# Side-chain changes in a minibinder against an oxidoreductase gamma subunit

The target is the bacterial gamma subunit of pyruvate:ferredoxin oxidoreductase and related 2-oxoacid:ferredoxin oxidoreductases.

Target sequence: MTSTSCLLCGVGGQGTVLASKLLAYAYMQQGKSVRTAETIGMAQRGGCVVSHVRAGAEIHSPLIPKGKADVMIAFEPAEAVRCLPFLKQGGTVVVNQKAVKPVTASLSGLAYTGAEMLEYLQSAGIRTILIDGDAVCAACQSPKVLNIALLAAAANTDALGISVAQLKDAVQKLVPEKFHALNLGAIEYVCNR

Starting binder, 90 residues: NEFESILQFYDDDEYPPLPVPYSILAQVYYDDGDERDVRVNDKYTLKLIKFDDDDYQGDSITITVYDNKTKEEVGSTVLDGFWGEEALLN

A model of the two together, with the target as the first chain:
Amino acid sequence: MTSTSCLLCGVGGQGTVLASKLLAYAYMQQGKSVRTAETIGMAQRGGCVVSHVRAGAEIHSPLIPKGKADVMIAFEPAEAVRCLPFLKQGGTVVVNQKAVKPVTASLSGLAYTGAEMLEYLQSAGIRTILIDGDAVCAACQSPKVLNIALLAAAANTDALGISVAQLKDAVQKLVPEKFHALNLGAIEYVCNR
Amino acid sequence: NEFESILQFYDDDEYPPLPVPYSILAQVYYDDGDERDVRVNDKYTLKLIKFDDDDYQGDSITITVYDNKTKEEVGSTVLDGFWGEEALLN
């Protein structure tokens, strides 16, 4: 089986770790060994959180070398650009359109909408799948399905190596039962658009 | 097949992250509101506070990093999704 390296990046509180655990479970159900690492930037509040998920044979480090990520799942547009050095040539970025201003950007007084970062990805010719996370969360009546929405979008690509059915199975095994309908509904919403 | 997970901390005042990563293995399960201090090295201590985050459909952990010498907070973040890890380990 092929090896896959997936980078998930965002700021604290966006559900990055749950997304990485769902991926790890799905890859393990394919019979693959999985190593993960969470790297945490130190900021006054809301520092970056980057999850590395590596699945396959002969993985010697949980950390993805620069230029070796097959897929990036970005919860925030500036995080996608900041982590871009990890993406391999021809790699895929799945990114939420909604900006989350870091504390330092607020102090600078500059308006930050994320549009500049999304434009950079486009101008660099990077395969980019944009997700309107606010629309998904509104449709599902929960602000907390962003992580599942991004995973579902990534599963719809060839790059992740996880089927939508395998993602649903991971949800049913890892997520508490009272949230199954919510998360499965978010997957259906994203995948049927 | 095997599963391994680690945590690393970076000083990220500059992008990309510099200079020395601080690596720990932290797989923690607490009751809601539980608090634990973990000394990482001579310079830093972590304060971990678990809380039930119904909006994230499970438990979250606040991580606050303190400088051991000054006793001041140097950074913080929240990690979501610390429930269900036992399924990955079993």

All structures and binding effects described here are computed predictions, not measurements.

## The first strand and its neighbours

The first design combines L7V, Q8V, P17D and T77D. In the starting binder, our initial reference, L7 and T77 both touch target I40, Q8 lies against target T39 and L63, and P17 has no steady partner. The result is predicted to be a looser binder than the reference. No reliable pose emerges, though placing a charge beside the hydrophobic I40 is a plausible cost.

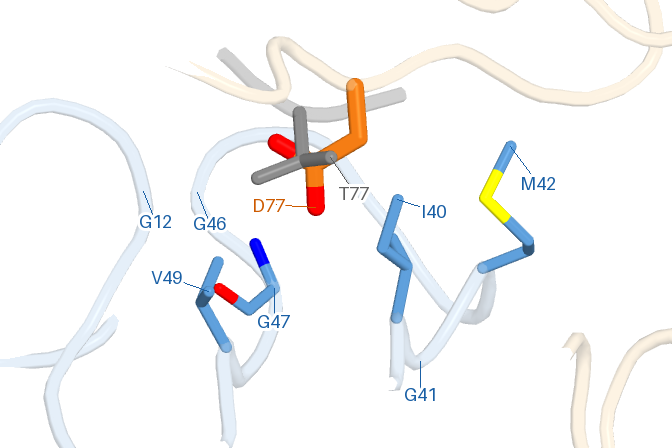
T77D near target I40, G47 and V49, with the old side chain gray, the new one orange and target residues blue. These views use one predicted model apiece and draw its polar contacts as dashes; the text follows the consensus of the predictions, so the two can differ.

Next come Q8R, F9M and L88K. Besides Q8, these replace F9, which covers target I40 and M42, and L88, which meets target K21, A24 and Y25. They leave the binder about equally good in prediction. The pose is too uncertain to show how the new side chains fit, and the reference stays.

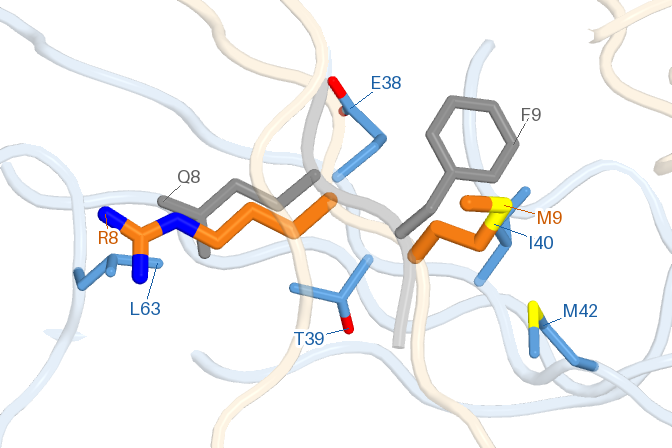
Q8R and F9M beside target residues E38 to I40, M42 and L63.

D12P, G75N and V78L alter a loop and the sixth strand. D12 has no steady partner, G75 grazes target Q44, and V78 pairs with the backbone of target G13. The computed effect on binding is roughly neutral. N75 hydrogen-bonds to the backbone of target G41 and M42, while L78 loses contact. Gain and loss may cancel, and the changes are not kept.

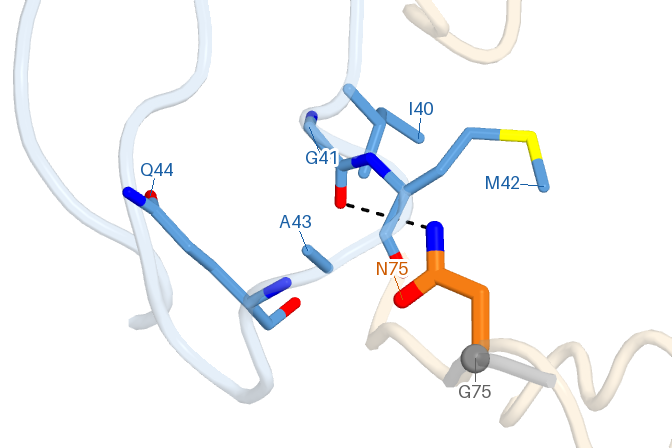
G75N near target G41, M42 and Q44, with the old binder laid onto the new pose.

## The strand's ends and the second helix

The next changes are E2K, Y10E and A87K. E2 bonds to target S33 and V34 through its backbone, Y10 rests on target T39 while pairing with I40 and M42, and A87 brushes target L174. Provided these changes are present, the binder's hold is expected to tighten. E10 forms a salt bridge with target R82, and K87 reaches target K173 and L174. Either could explain the gain, and this design becomes the reference.

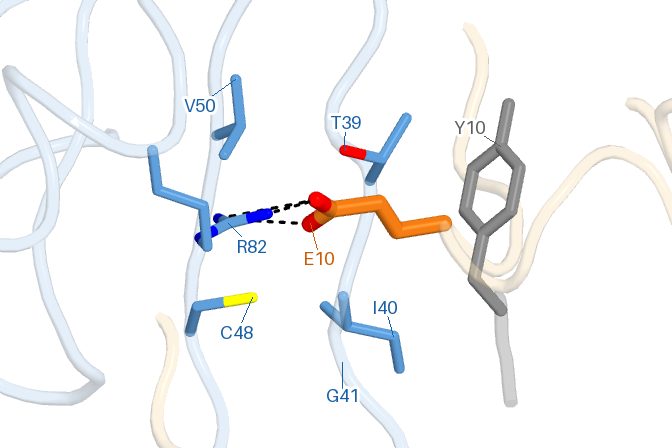
Y10E among target T39, I40 and R82.

Q8N, T77D, D80E and E85L follow. Q8 lies against target T39 and L63, T77 against target I40, G47 and V49, D80 against target G15, and E85 against target K21. With these included, the binder is predicted to underperform the reference by far. No dependable pose is available. T77D again accompanies a loss, which makes it suspect without isolating it.

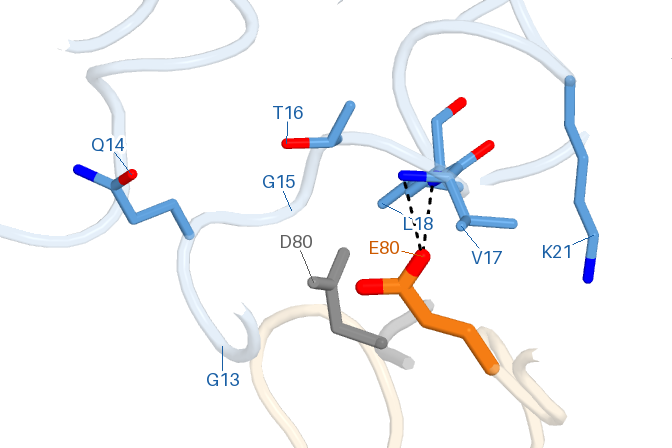
D80E near target G15, V17, L18 and K21.

Another design brings N1Q, I6W, Q8I and G84V. N1 touches target G31 and K32, I6 touches target A37 and P62, Q8 meets target T39 and L63, and G84 skims target L174. This binder is modelled to grip the target better and becomes the reference, although E10 loses its salt bridge. Q1 reaches target M28, W6 lies on target P62, and I8 meets target A37 and L63. V84 nestles among target L18, K21 and L174. Burying more nonpolar surface probably helps, but the credit is shared.

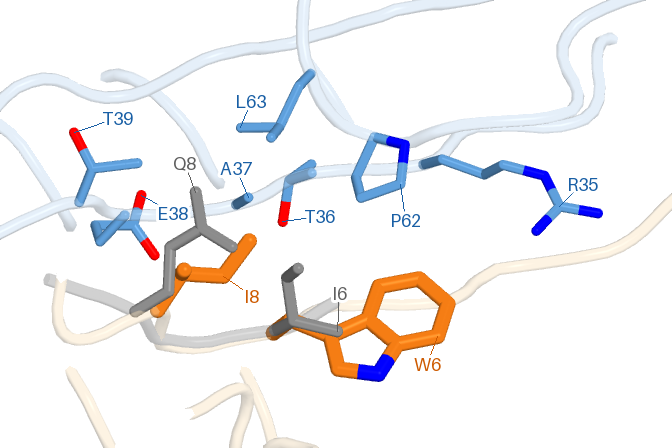
Q8I and I6W facing target A37, T39, P62 and L63.

## Loops at the rim

D11L and G81D change two loops: D11 has no steady partner, and G81 only brushes target L18. The result is a tighter predicted binder and the new reference. L11 settles against target M42, as does the binder's V65, while D81 touches target L18. Extra hydrophobic cover for the methionine is the likelier benefit, although neither change is tested alone.

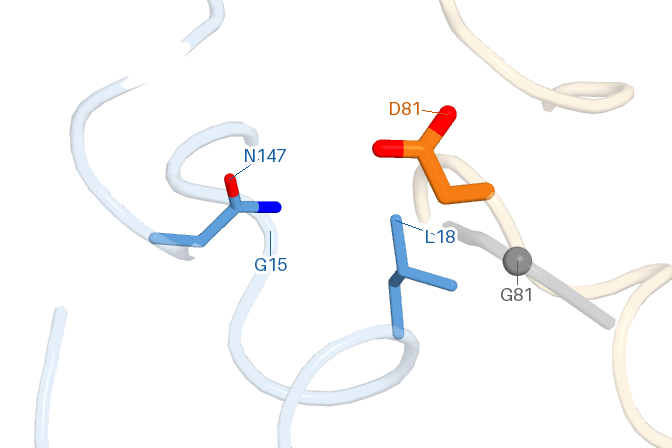
G81D beside target G15, L18 and N147.

Next are L7Y, Q57E and I63V. L7 touches target E38, and I63 grazes target M42. Q57 meets target L18, V175 and F179 and hydrogen-bonds to K144 and N183. The changes leave a weaker binder in prediction. Y7 extends to target I40, while E57 trades the glutamine's contacts for a salt bridge with target K178. The binder's Q1 also releases target M28. These contacts single out no cause.

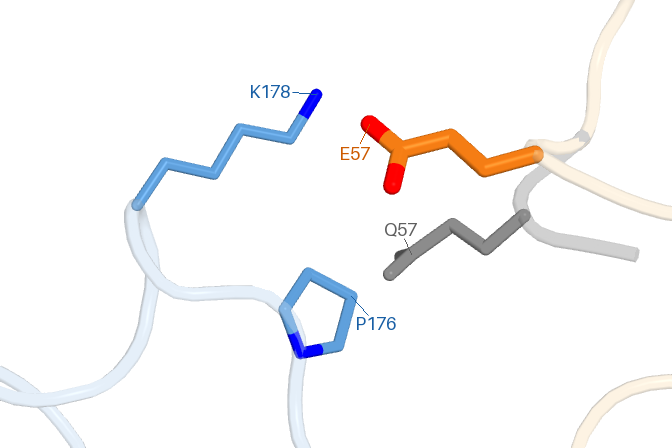
Q57E near target P176 and K178, with the old binder laid onto the new pose.

## Along the paired strands

K2R, S5L and E10A all fall on the first strand. K2 and E10 bond to the target through their backbones, while S5 hydrogen-bonds to target K21 and T36. The predicted effect is strongly detrimental. R2 and A10 retain their strand pairing, but L5 merely leans on target T36. Leucine cannot replace the serine's hydrogen bonds, which may account for some of the loss.

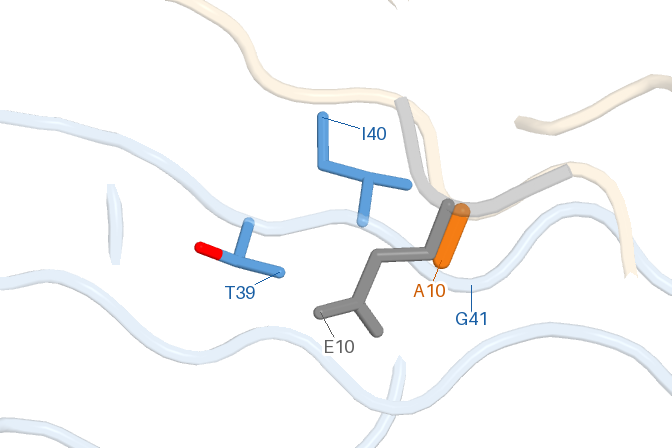
E10A beside target T39, I40 and G41.

E4D, F9R and K87R come next. E4 forms a salt bridge with target R35, F9 covers target I40 and M42, and K87 touches target L174. With these changes present, the hold is expected to loosen greatly. The pose is unresolved, so any reason is tentative, but charged arginine seems a poor substitute for a ring on a hydrophobic patch.

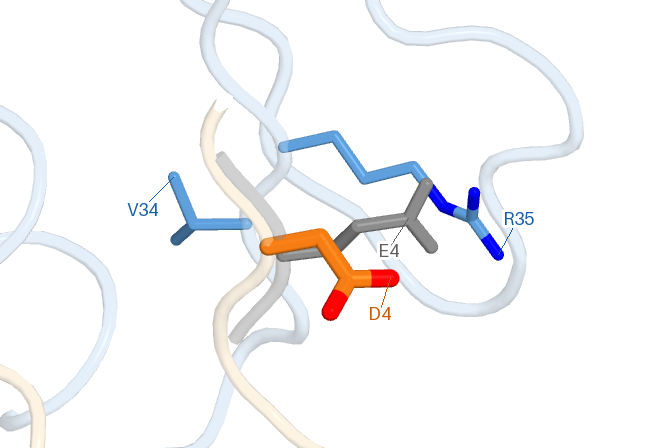
E4D next to target V34 and R35.

L7Y and Q57E return, now with K50A. In the reference, L7 touches target E38, Q57 lies among target L18, V175 and F179, and K50 has no steady partner. As long as these changes are included, the binder is predicted to outbind the reference, which it replaces. Y7 spans target E38 and I40, E57 rests on target P176, and the binder's E85 forms a salt bridge with target K21. Since A50 makes no steady contact, its influence may be indirect. The contrast with the earlier pairing could reflect adding K50A, retaining I63, or both.

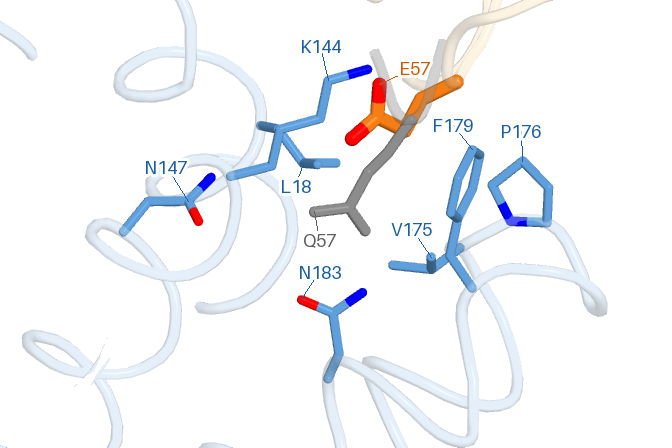
Q57E among target L18, K144, P176 and F179.

## The patch around target I40 and M42

The next design carries Q1E, F9W, D54M and V65F. Q1 touches target M28 and G31, F9 covers target I40 and M42, V65 meets that same M42, and D54's backbone bonds to target K178. This binder is modelled to grip worse. E1 lets go of target M28. W9 and F65 keep their partners, but the binder's Y7, I63 and T77 lose contacts with the patch, suggesting that the larger rings crowd their neighbours.

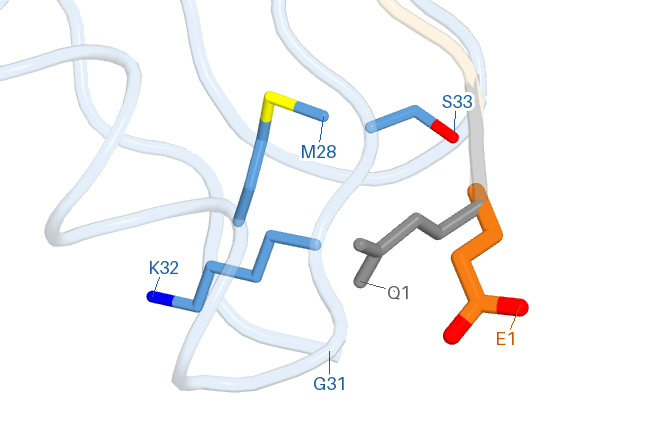
Q1E near target M28, G31, K32 and S33.

S5L, W6S and G75I follow. S5 hydrogen-bonds to target T36, W6 lies over target A37 and P62, and G75 skims target M42. The result is predicted to be a far looser binder. I75 gains contacts with target M42, G46, G47 and V103, but L5 loses the hydrogen bond and S6 no longer reaches target P62. Damage along the first strand probably outweighs the added packing.

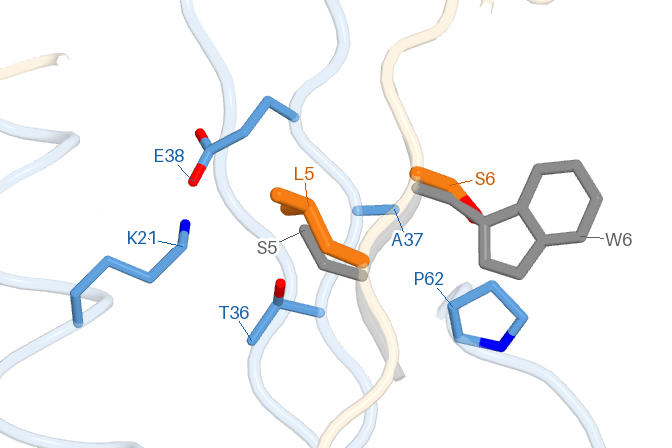
W6S and S5L opposite target K21, T36 and P62.

## Around target R35 and F179

E4Y, D55E, E57D and L79F make up the next design. E4 pairs with the charge of target R35, D55 grazes target K178 and F179, E57 touches target P176, and L79 touches target I40. The changes leave a weaker predicted binder. Y4 stays against target R35 without a salt bridge, E55 and D57 hardly engage, and F79 adds target V17. The cause cannot be assigned to any one position.

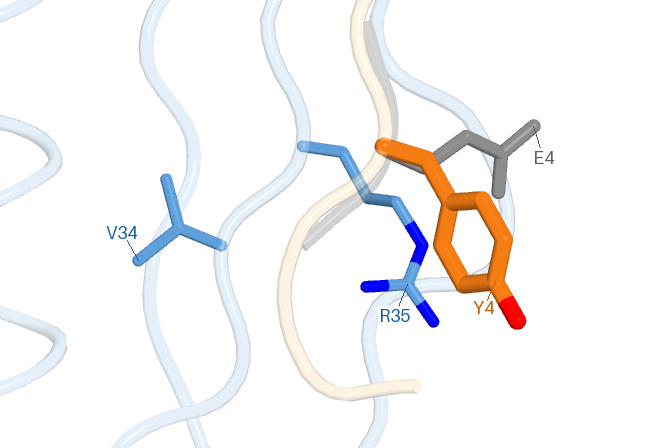
E4Y against target V34 and R35.

Another set is E4R, Y56I and G75A. E4 again gives up its charge pairing with target R35, while Y56 and G75 only brush target F179 and M42, respectively. The computed effect is about neutral, so the reference stays. R4 keeps the backbone pairing, I56 loses contact, and A75 touches target M42. The salt bridge therefore appears dispensable, at least in this combination.

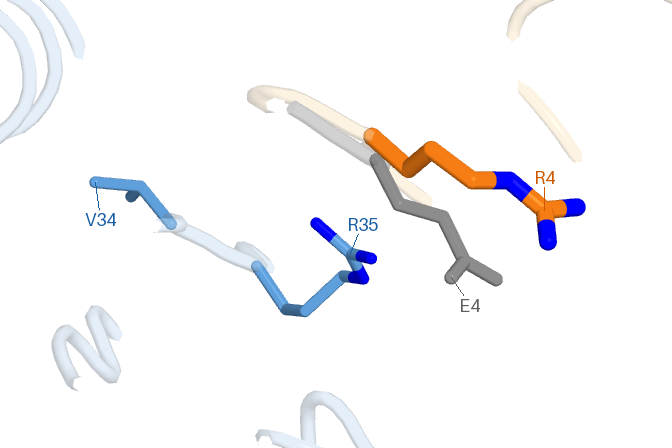
E4R alongside target V34 and R35.

## Side chains and backbone on the first strand

I8G and Y56K replace an isoleucine lying against target T39 and L63 and a tyrosine grazing target F179. Provided both are present, the hold is expected to loosen sharply. K56 stays peripheral, and G8 keeps the backbone bonds but loses the side-chain packing. Glycine also makes strands more flexible, so I8G is the likelier cause.

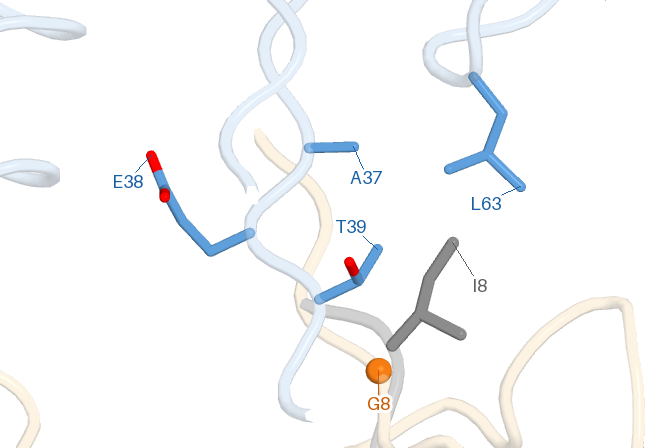
I8G facing target A37, T39 and L63.

K2L, P19T and Y29K alter one residue whose backbone bonds to target S33 and V34, and two with no steady partner. With these included, the binder is predicted to outbind the reference, and they are kept. L2 preserves the backbone bonds, T19 and K29 stay off the interface, and the binder's E10 regains target T39. The contacts do little to explain the gain.

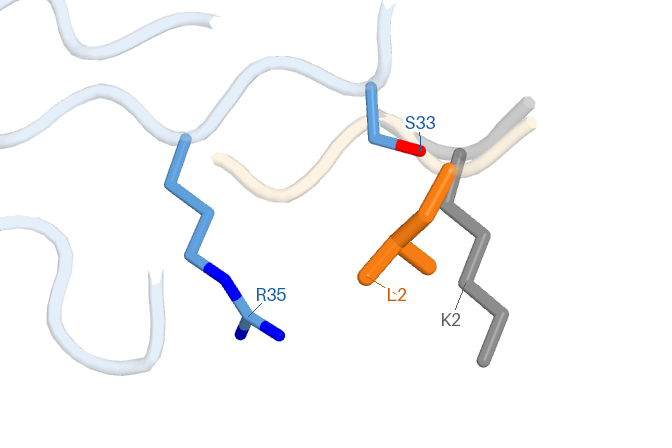
K2L near target S33 and R35.

## What the target favors

This last design is the best overall and is predicted to bind far better than the start, with a confidently modelled interface.

Final binder: QLFESWYIFELDDEYPPLTVPYSILAQVKYDDGDERDVRVNDKYTLKLIAFDDDDYEGDSITITVYDNKTKEEVGSTVLDDFWVEEKLLN

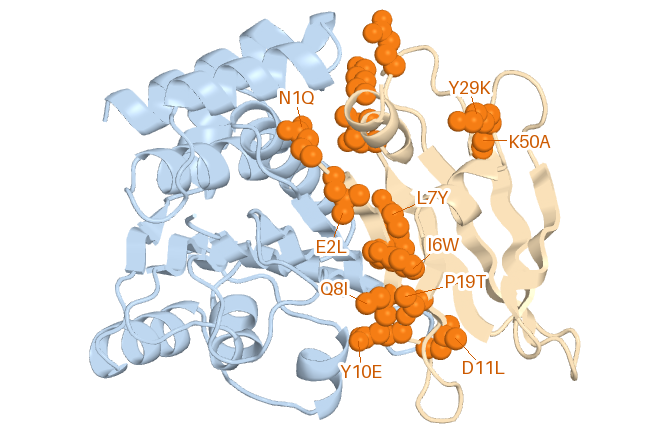
The final complex, with the target pale blue, the binder pale orange and the side chains that differ from the start as orange spheres.

The predictions favor a binder strand whose even positions, 2 to 10, pair with the target's backbone from V34 to M42. Along it, they favor a small hydrogen-bonding residue at 5 for target T36, and substantial hydrophobic residues at 6 and 8 for target P62 and L63. Position 4 can pair with target R35, though an acid is not essential there.

Target I40 and M42 appear to want close, largely nonpolar cover, supplied by binder Y7, F9, L11, I63, V65, T77 and L79. The second helix adds V84, K87 and L88 against target L18, Y25 and L174, with E85 countering target K21.

The predictions argue against leucine at binder position 5, serine at 6, glycine at 8, charge at 9 or 77, and extra bulk at 9 and 65 together. Every change was tried in combination, so these preferences remain inferences.